Nanobody changes against a DUF4440 domain-containing protein from Phyllobacterium

Target sequence: MTDDFKTFIEKRKVVAQAYVNGDAGPLAKIAVKNFAATFFGPMGAVVEGAREVLGRYELDALSFDAGSESDLEIVHMCANGEIGYWAGFQNARLRMKGRAGTIPMRLRVTEIFRKEEGEWRLIHRHADPLFETKSHGTS

Starting nanobody (both chains are numbered sequentially): QVQLQESGGGLVQPGGSLRLSCAASGFIINDYDMRWYRQAPGEEREFVAFIAAGSGATNYADSVKGRFTISRDNGKNTLYLQMNSLKPEDTAVYFCVAHIIFSPPSWGQGTQVTVSS

Predicted structure:
């Protein structure tokens, strides 16, 4: 794994923090522009195309409010040449516009990146809710 | 089923005003984040205005701030867009959009707005 991808993933964490506070601008700067992109969203949505995926991120971000927190828990990651990925979890406490309090959210996440003109760009995000199902011993 | 029906589009001269309506059925609009988007010929859809579920907090694209106002009437289950000081650049099909975060958004069919002399 190259040092530049590890450094980039730290930036990805900061980008995610801005996003859950309603600012999709940093995410737009790392979104791929000239390659295919996909987003498999938490409620089973499928979005295809670089412009469509970015548009969906921008649309979703409008619902978030300031005071949200996000953390990416990297289980593993690797980069080789112009392709890199991480797999793990996003743990968030979300504030939503027009609603009191915070909503906890834990997502299972895989993201794939591709270099575009020397910069890491998000080409695929798969995120869905973590439903921890305990065996029937939780009675 | 969520259904959205836009109306109120038409032809207007520059500097004029229009009020778009979006009648919603199959859901209560106050429970949803509601939006207006627009699409000019040959262009991508672009964000215009947002009103949050519940509180009604609003947000606007920079290109329309001060000219457009999003609102809703919960009693009529209807979303509105008041468009003032219209410019030729505002010519587009306008879409009403209903969304709960992480769910797929629901889109209306659109209503044409044409600003020309």

All structures were computed rather than measured, as was every verdict on whether a change strengthened, weakened or preserved binding.

Mutant 1. Under R35F, in CDR1, interaction with the target was predicted to be favoured. Arg35 had lain against the target's helical Leu59 and hydrogen-bonded to its backbone and to Ser63. Phe35 gave up those bonds but packed against both Leu59 and Leu62, while the binder's Ile101 lost touch with Ser63. Covering the leucines with a nonpolar ring was probably worth more than holding a charged group beside them. This mutant became the working design.

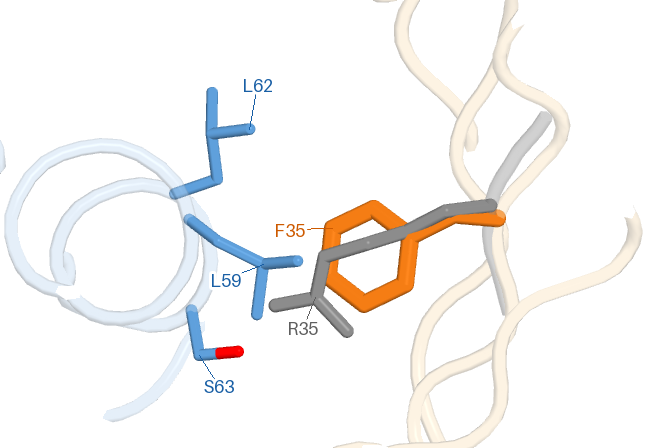
R35F beside the target's Leu59, Leu62 and Ser63, with the old side chain gray, the new one orange and target residues blue. The close-ups each come from a single predicted structure, whose polar contacts are dashed; the discussion ignores those that don't recur across predictions.

Mutant 2. With F50W in CDR2 and F102M in CDR3, the predicted complex was far looser than with the working design. Phe50 had rested on the target's Ser63 and Lys97, and Phe102 on the nonpolar Pro42, Leu94 and Met105. The mutant could not be placed reliably on the target. Tryptophan may have been too bulky, or flexible methionine a poor substitute for a flat ring, but the two effects could not be separated.

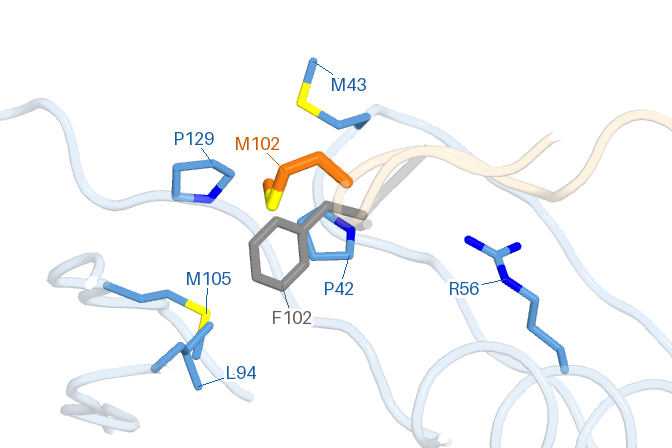
F102M, laid onto the earlier design's pose, near the target's Pro42, Met43, Leu94 and Met105.

Mutant 3. Under I101L, in CDR3, the computed affinity moved sharply downward. Ile101 had packed against the target's Asp60, Phe64 and Met96, whereas the leucine version had no dependable binding arrangement. The two residues are equal in size and similarly hydrophobic, so shape was the likely cause. Isoleucine branches at the beta carbon, next to the backbone, and leucine branches one carbon farther out.

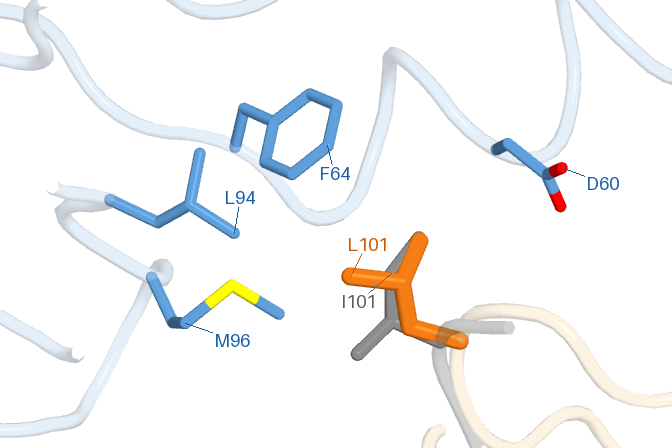
I101L with the target's Asp60, Phe64, Leu94 and Met96.

Mutant 4. The predicted effect of D33Y in CDR1 with S103A in CDR3 was a large reduction in binding. Asp33 had hydrogen-bonded to the target's Ser63, and the backbone of Ser103 to the target's Arg56. No trustworthy complex emerged. Alanine can still make a backbone bond, so suspicion fell more on the large ring replacing Asp33, although neither change was tested alone.

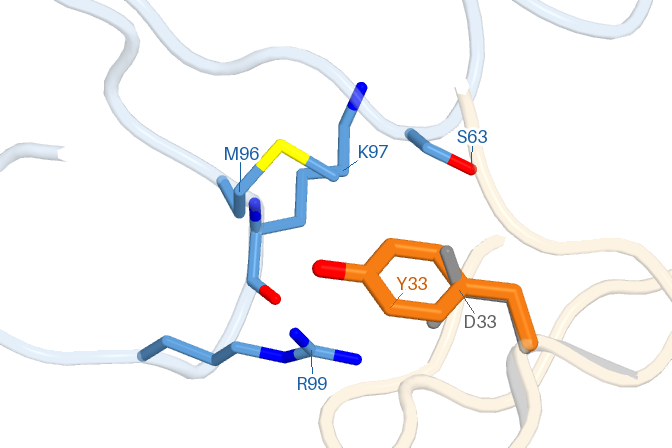
D33Y, laid onto the earlier design's pose, near the target's Ser63, Met96, Lys97 and Arg99.

Mutant 5. The modelled affinity of the A53E mutant, changed in CDR2, came out behind that of the working design. Ala53 had only grazed the target's Gly98 and Arg99. A glutamate might have paired with that arginine, but the mutant's position on the target was too uncertain to show any such bridge. The faint original contacts did not explain the loss.

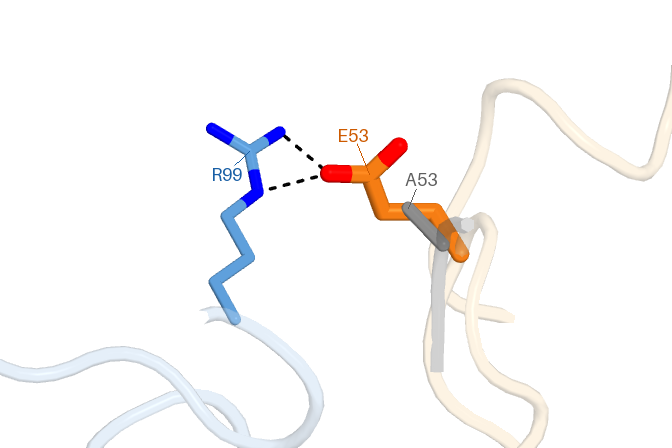
A53E beside the target's Arg99.

Mutant 6. Under H99D and S103Y, both in CDR3, interaction was predicted to be strongly disfavoured. His99 had packed against the target's Leu59 and Asp60 and hydrogen-bonded to the latter, while Ser103 had bonded to Arg56 through its backbone. The mutant found no convincing fit. An aspartate facing Asp60 would bring like charges together, a plausible cause, though the bulk of Tyr103 could also have contributed.

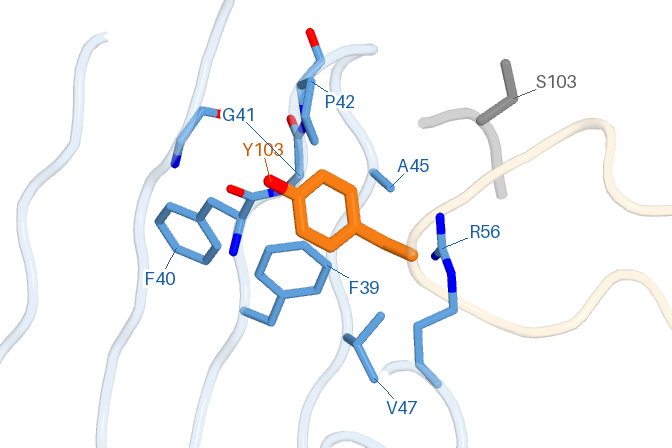
S103Y, laid onto the earlier design's pose, among target residues including Phe40, Pro42, Ala45 and Arg56.

Mutant 7. The complex bearing F35E in CDR1 and P105G in CDR3 was likely much looser than with the working design, according to the prediction. Phe35 had covered the target's Leu59 and Leu62, and Pro105 had leaned on Arg56. How the mutant would sit was unresolved. Glutamate put a charge next to the leucines, and glycine removed both a packing surface and a restraint on the loop, so either could have been responsible.

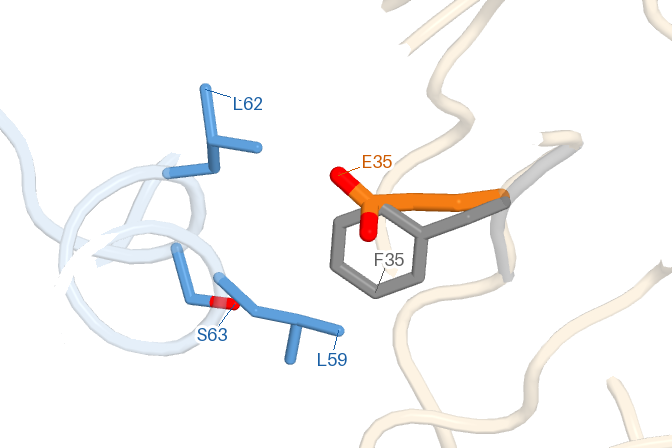
F35E, laid onto the earlier design's pose, with the target's Leu59, Leu62 and Ser63.

Mutant 8. Under I101R and F102Y, adjacent in CDR3, the predicted affinity fell steeply. The original pair had occupied a largely nonpolar patch of the target, Ile101 at Asp60, Phe64 and Met96, and Phe102 at Pro42, Leu94 and Met105. The mutant yielded no reliable structure of the complex. A long, charged arginine and an added hydroxyl may both have been hard to accommodate there, even with Asp60 nearby.

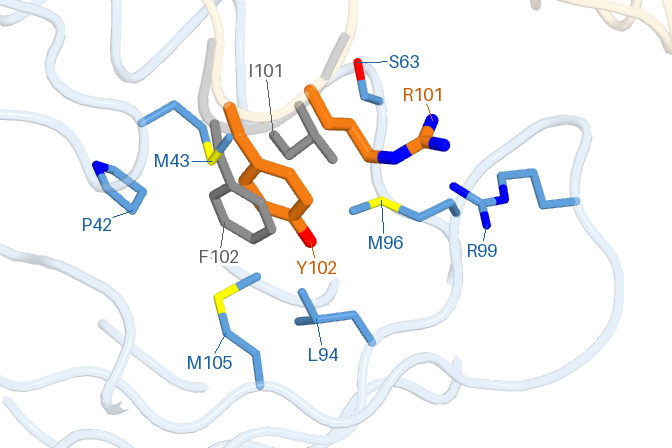
I101R and F102Y near the target's Pro42, Met43, Leu94, Met96 and Met105.

Mutant 9. The computed effect of A57V in CDR2 with S103M in CDR3 was an improvement in binding. Ala57 had scarcely reached Gly98, in a target loop, and Val57 packed against it. Met103 kept the backbone bond to the target's Arg56 and added contact with Met43. Elsewhere, Ile101 drew away from the target's Asp60, and Phe102 from Leu94. The new packing presumably outweighed those losses, though neither change could be credited alone. Both were carried forward.

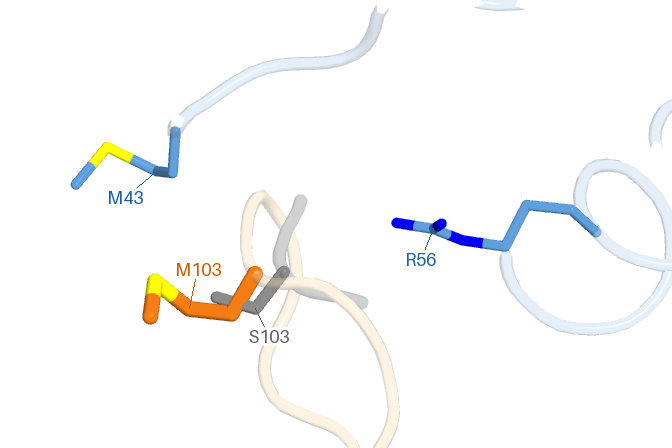
S103M with the target's Met43 and Arg56.

Mutant 10. The predicted affinity of the I101V mutant came out ahead of the working design's. Val101 kept the isoleucine's contacts with the target's Phe64 and Met96 and regained Asp60. Next door, Phe102 gained packing on Phe64 and a backbone hydrogen bond to Asp60, while Met103 lost its backbone bond to Arg56. Valine retains the beta branch that leucine lacked, and its smaller size may have let the loop settle better. The change joined the working design.

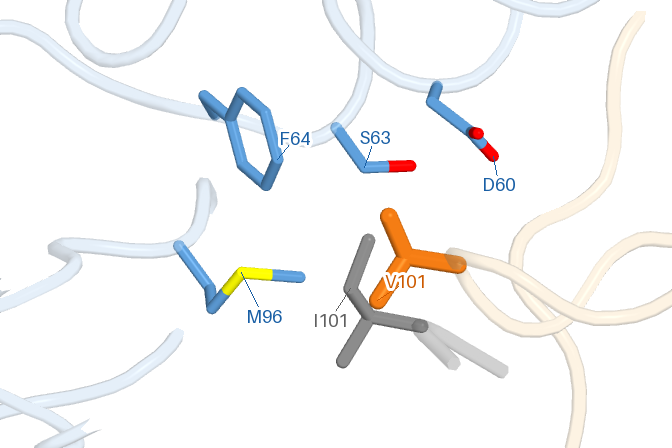
I101V with the target's Asp60, Ser63, Phe64 and Met96.

Mutant 11. Under F102Y, this time alone, interaction was computed to be disfavoured. Tyr102 preserved the phenylalanine's backbone bond to the target's Asp60 and its packing on Pro42, Phe64 and Met105, but lost Met43. The binder's Asn59 also parted from the target's Lys97. The hydroxyl gained no hydrogen bond to the target, which suggested that it was a burden in these nonpolar surroundings.

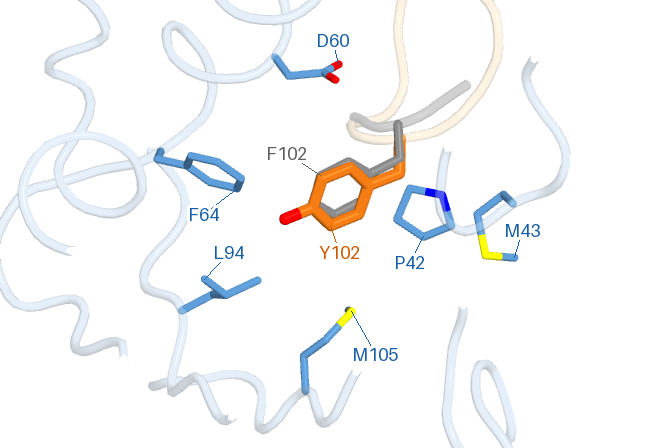
F102Y with the target's Pro42, Met43, Asp60, Phe64, Leu94 and Met105.

Mutant 12. With D33N, the modelled complex was likely looser than with the working design. Asn33 hydrogen-bonded to the target's Ser63 just as Asp33 had, and the binder's Val101 even gained contact with that serine, so the contacts did not account for the decline. The negative charge may have mattered, since a carboxylate is a stronger acceptor than an amide and the target's Lys97 lay in the vicinity.

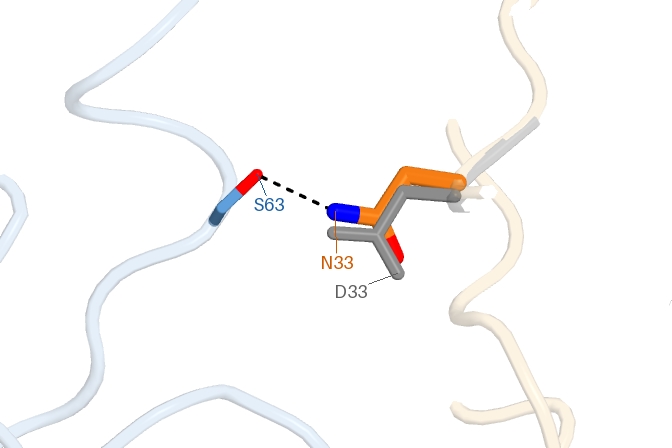
D33N beside the target's Ser63.

Mutant 13. Under D33R and F35S, both in CDR1, the computed affinity dropped a long way. Asp33 had supplied the bond to the target's Ser63, and Phe35 the cover for Leu59 and Leu62. The mutant could not be positioned with any certainty. Reversing the charge at 33 and shrinking 35 to a small polar residue may each have done harm.

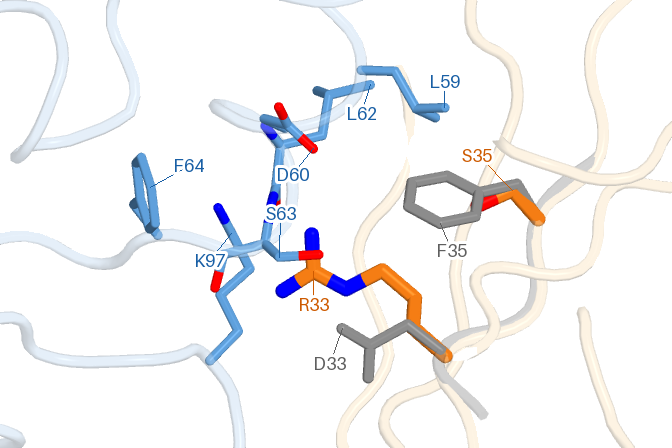
D33R and F35S, laid onto the earlier design's pose, near the target's Leu59, Asp60, Leu62, Ser63 and Lys97.

Mutant 14. The predicted effect of F35W with P105E was a severe reduction in binding. Phe35 and Pro105 had both packed on the same target helix, the former at Leu59 and Leu62 and the latter at Arg56 and Leu59. No credible bound arrangement was found. Tryptophan may have overfilled its space, and glutamate, although a possible partner for Arg56, removed the proline's rigidity. The blame could not be divided.

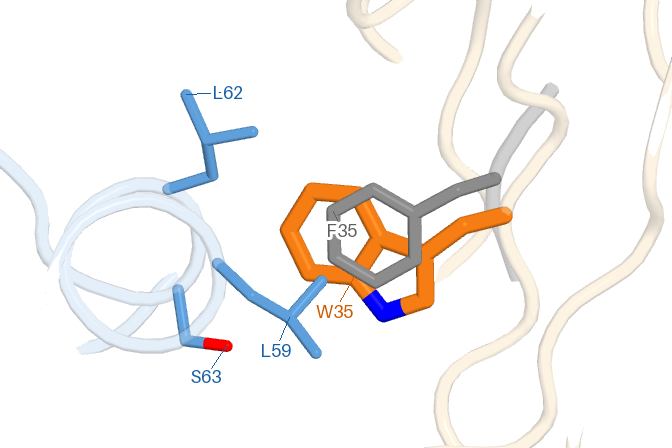
F35W with the target's Leu59, Leu62 and Ser63.

Mutant 15. The computed affinity of the F35Y mutant came out far behind the working design's. Tyr35 still packed on the target's Leu59 and Leu62, and added hydrogen bonds to the Leu59 backbone and Ser63. The binder's Phe50 gained contact with Leu62, and Val101 with Ser63. However, Phe102 lost its backbone bond to Asp60, and the binder's Asn59 left Lys97. Fitting the hydroxyl may have shifted the interface, though the contacts hardly explained so large a loss. Notably, Arg35 had made the same hydrogen bonds and had also fared worse than phenylalanine.

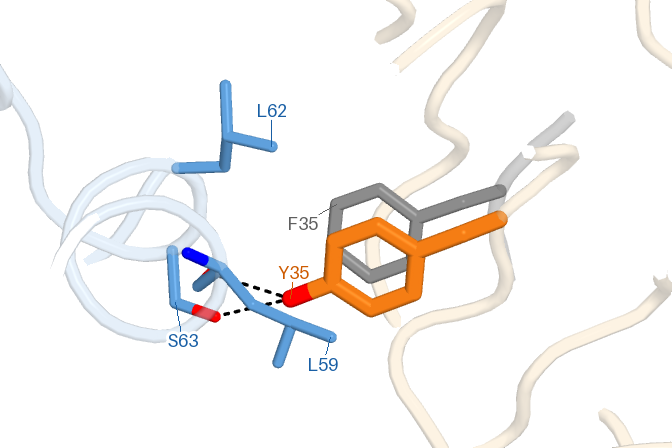
F35Y with the target's Leu59, Leu62 and Ser63.

Mutant 16. Under G56D in CDR2 and M103T in CDR3, interaction was predicted to be favoured. Neither Gly56 nor Asp56 made lasting contact with the target, and Thr103 packed on Met43 as the methionine had. The binder's Ser55 lost a hydrogen bond to the backbone of the target's Gly98. The contacts left the gain unexplained, although either change might have made its loop less flexible. Both entered the working design.

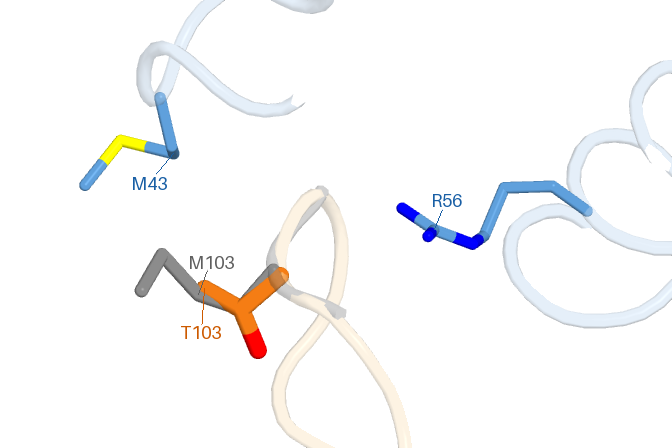
M103T with the target's Met43 and Arg56.

Mutant 17. With F35Y in CDR1 and S55L in CDR2, the predicted complex was much looser than with the working design. Phe35 had lain on the target's Leu59 and Leu62, and Ser55 against Gly98. The mutant's placement remained in doubt. F35Y alone had already been very costly in mutant 15, so this result said little about leucine at 55.

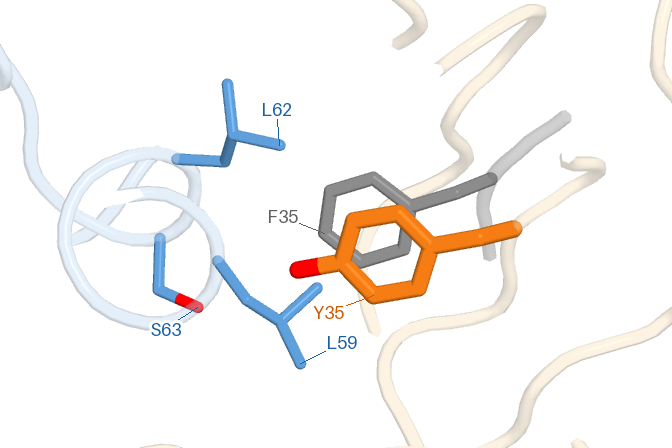
F35Y beside the target's Leu59, Leu62 and Ser63.

The best design overall was mutant 16, which differed from the start by R35F, G56D, A57V, I101V and S103T. Its predicted binding was far better than the starting nanobody's, and its interface was modelled with confidence.

Final sequence: QVQLQESGGGLVQPGGSLRLSCAASGFIINDYDMFWYRQAPGEEREFVAFIAAGSDVTNYADSVKGRFTISRDNGKNTLYLQMNSLKPEDTAVYFCVAHIVFTPPSWGQGTQVTVSS

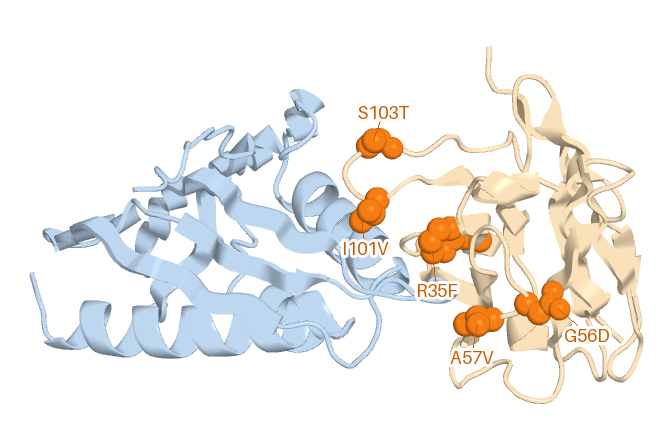
The whole final complex, with the target pale blue, the binder pale orange and the side chains that differ from the start as orange spheres.

The predictions favoured closely fitted nonpolar side chains over the target's helical Leu59 and Leu62 and its neighbouring hydrophobic patch. At the binder's position 35, phenylalanine covered the leucines best, flanked by framework Tyr37 and Phe47. Position 101 called for a compact, beta-branched residue, preferably valine, against Asp60, Phe64 and Met96. Position 102 suited phenylalanine, which reached Pro42, Met43, Phe64, Leu94 and Met105 and bonded to Asp60 through its backbone.

Around this core, the predictions favoured keeping the binder's Asp33 bonded to the target's Ser63. The best design also paired His99 with Asp60 and framework Glu44 with Arg51, the latter in a salt bridge. Its Phe50 lay on Ser63 and Lys97, Ser55 and Val57 on Gly98, Thr103 on Met43, Pro104 on Ala45, and Pro105 on Arg56 and Leu59. None of these supporting positions was changed alone, so their individual needs remained less certain.

The clearest things to avoid, on these predictions, were a ring hydroxyl at 35 or 102, leucine at 101, asparagine at 33 and glutamate at 53. Tryptophan at 35 or 50, a charge at 101, aspartate at 99 and loss of Pro105 appeared only in paired changes, all predicted to bind far worse. Extra hydrogen bonds were no guarantee of better predicted binding, and the shape of the nonpolar fit appeared to matter more.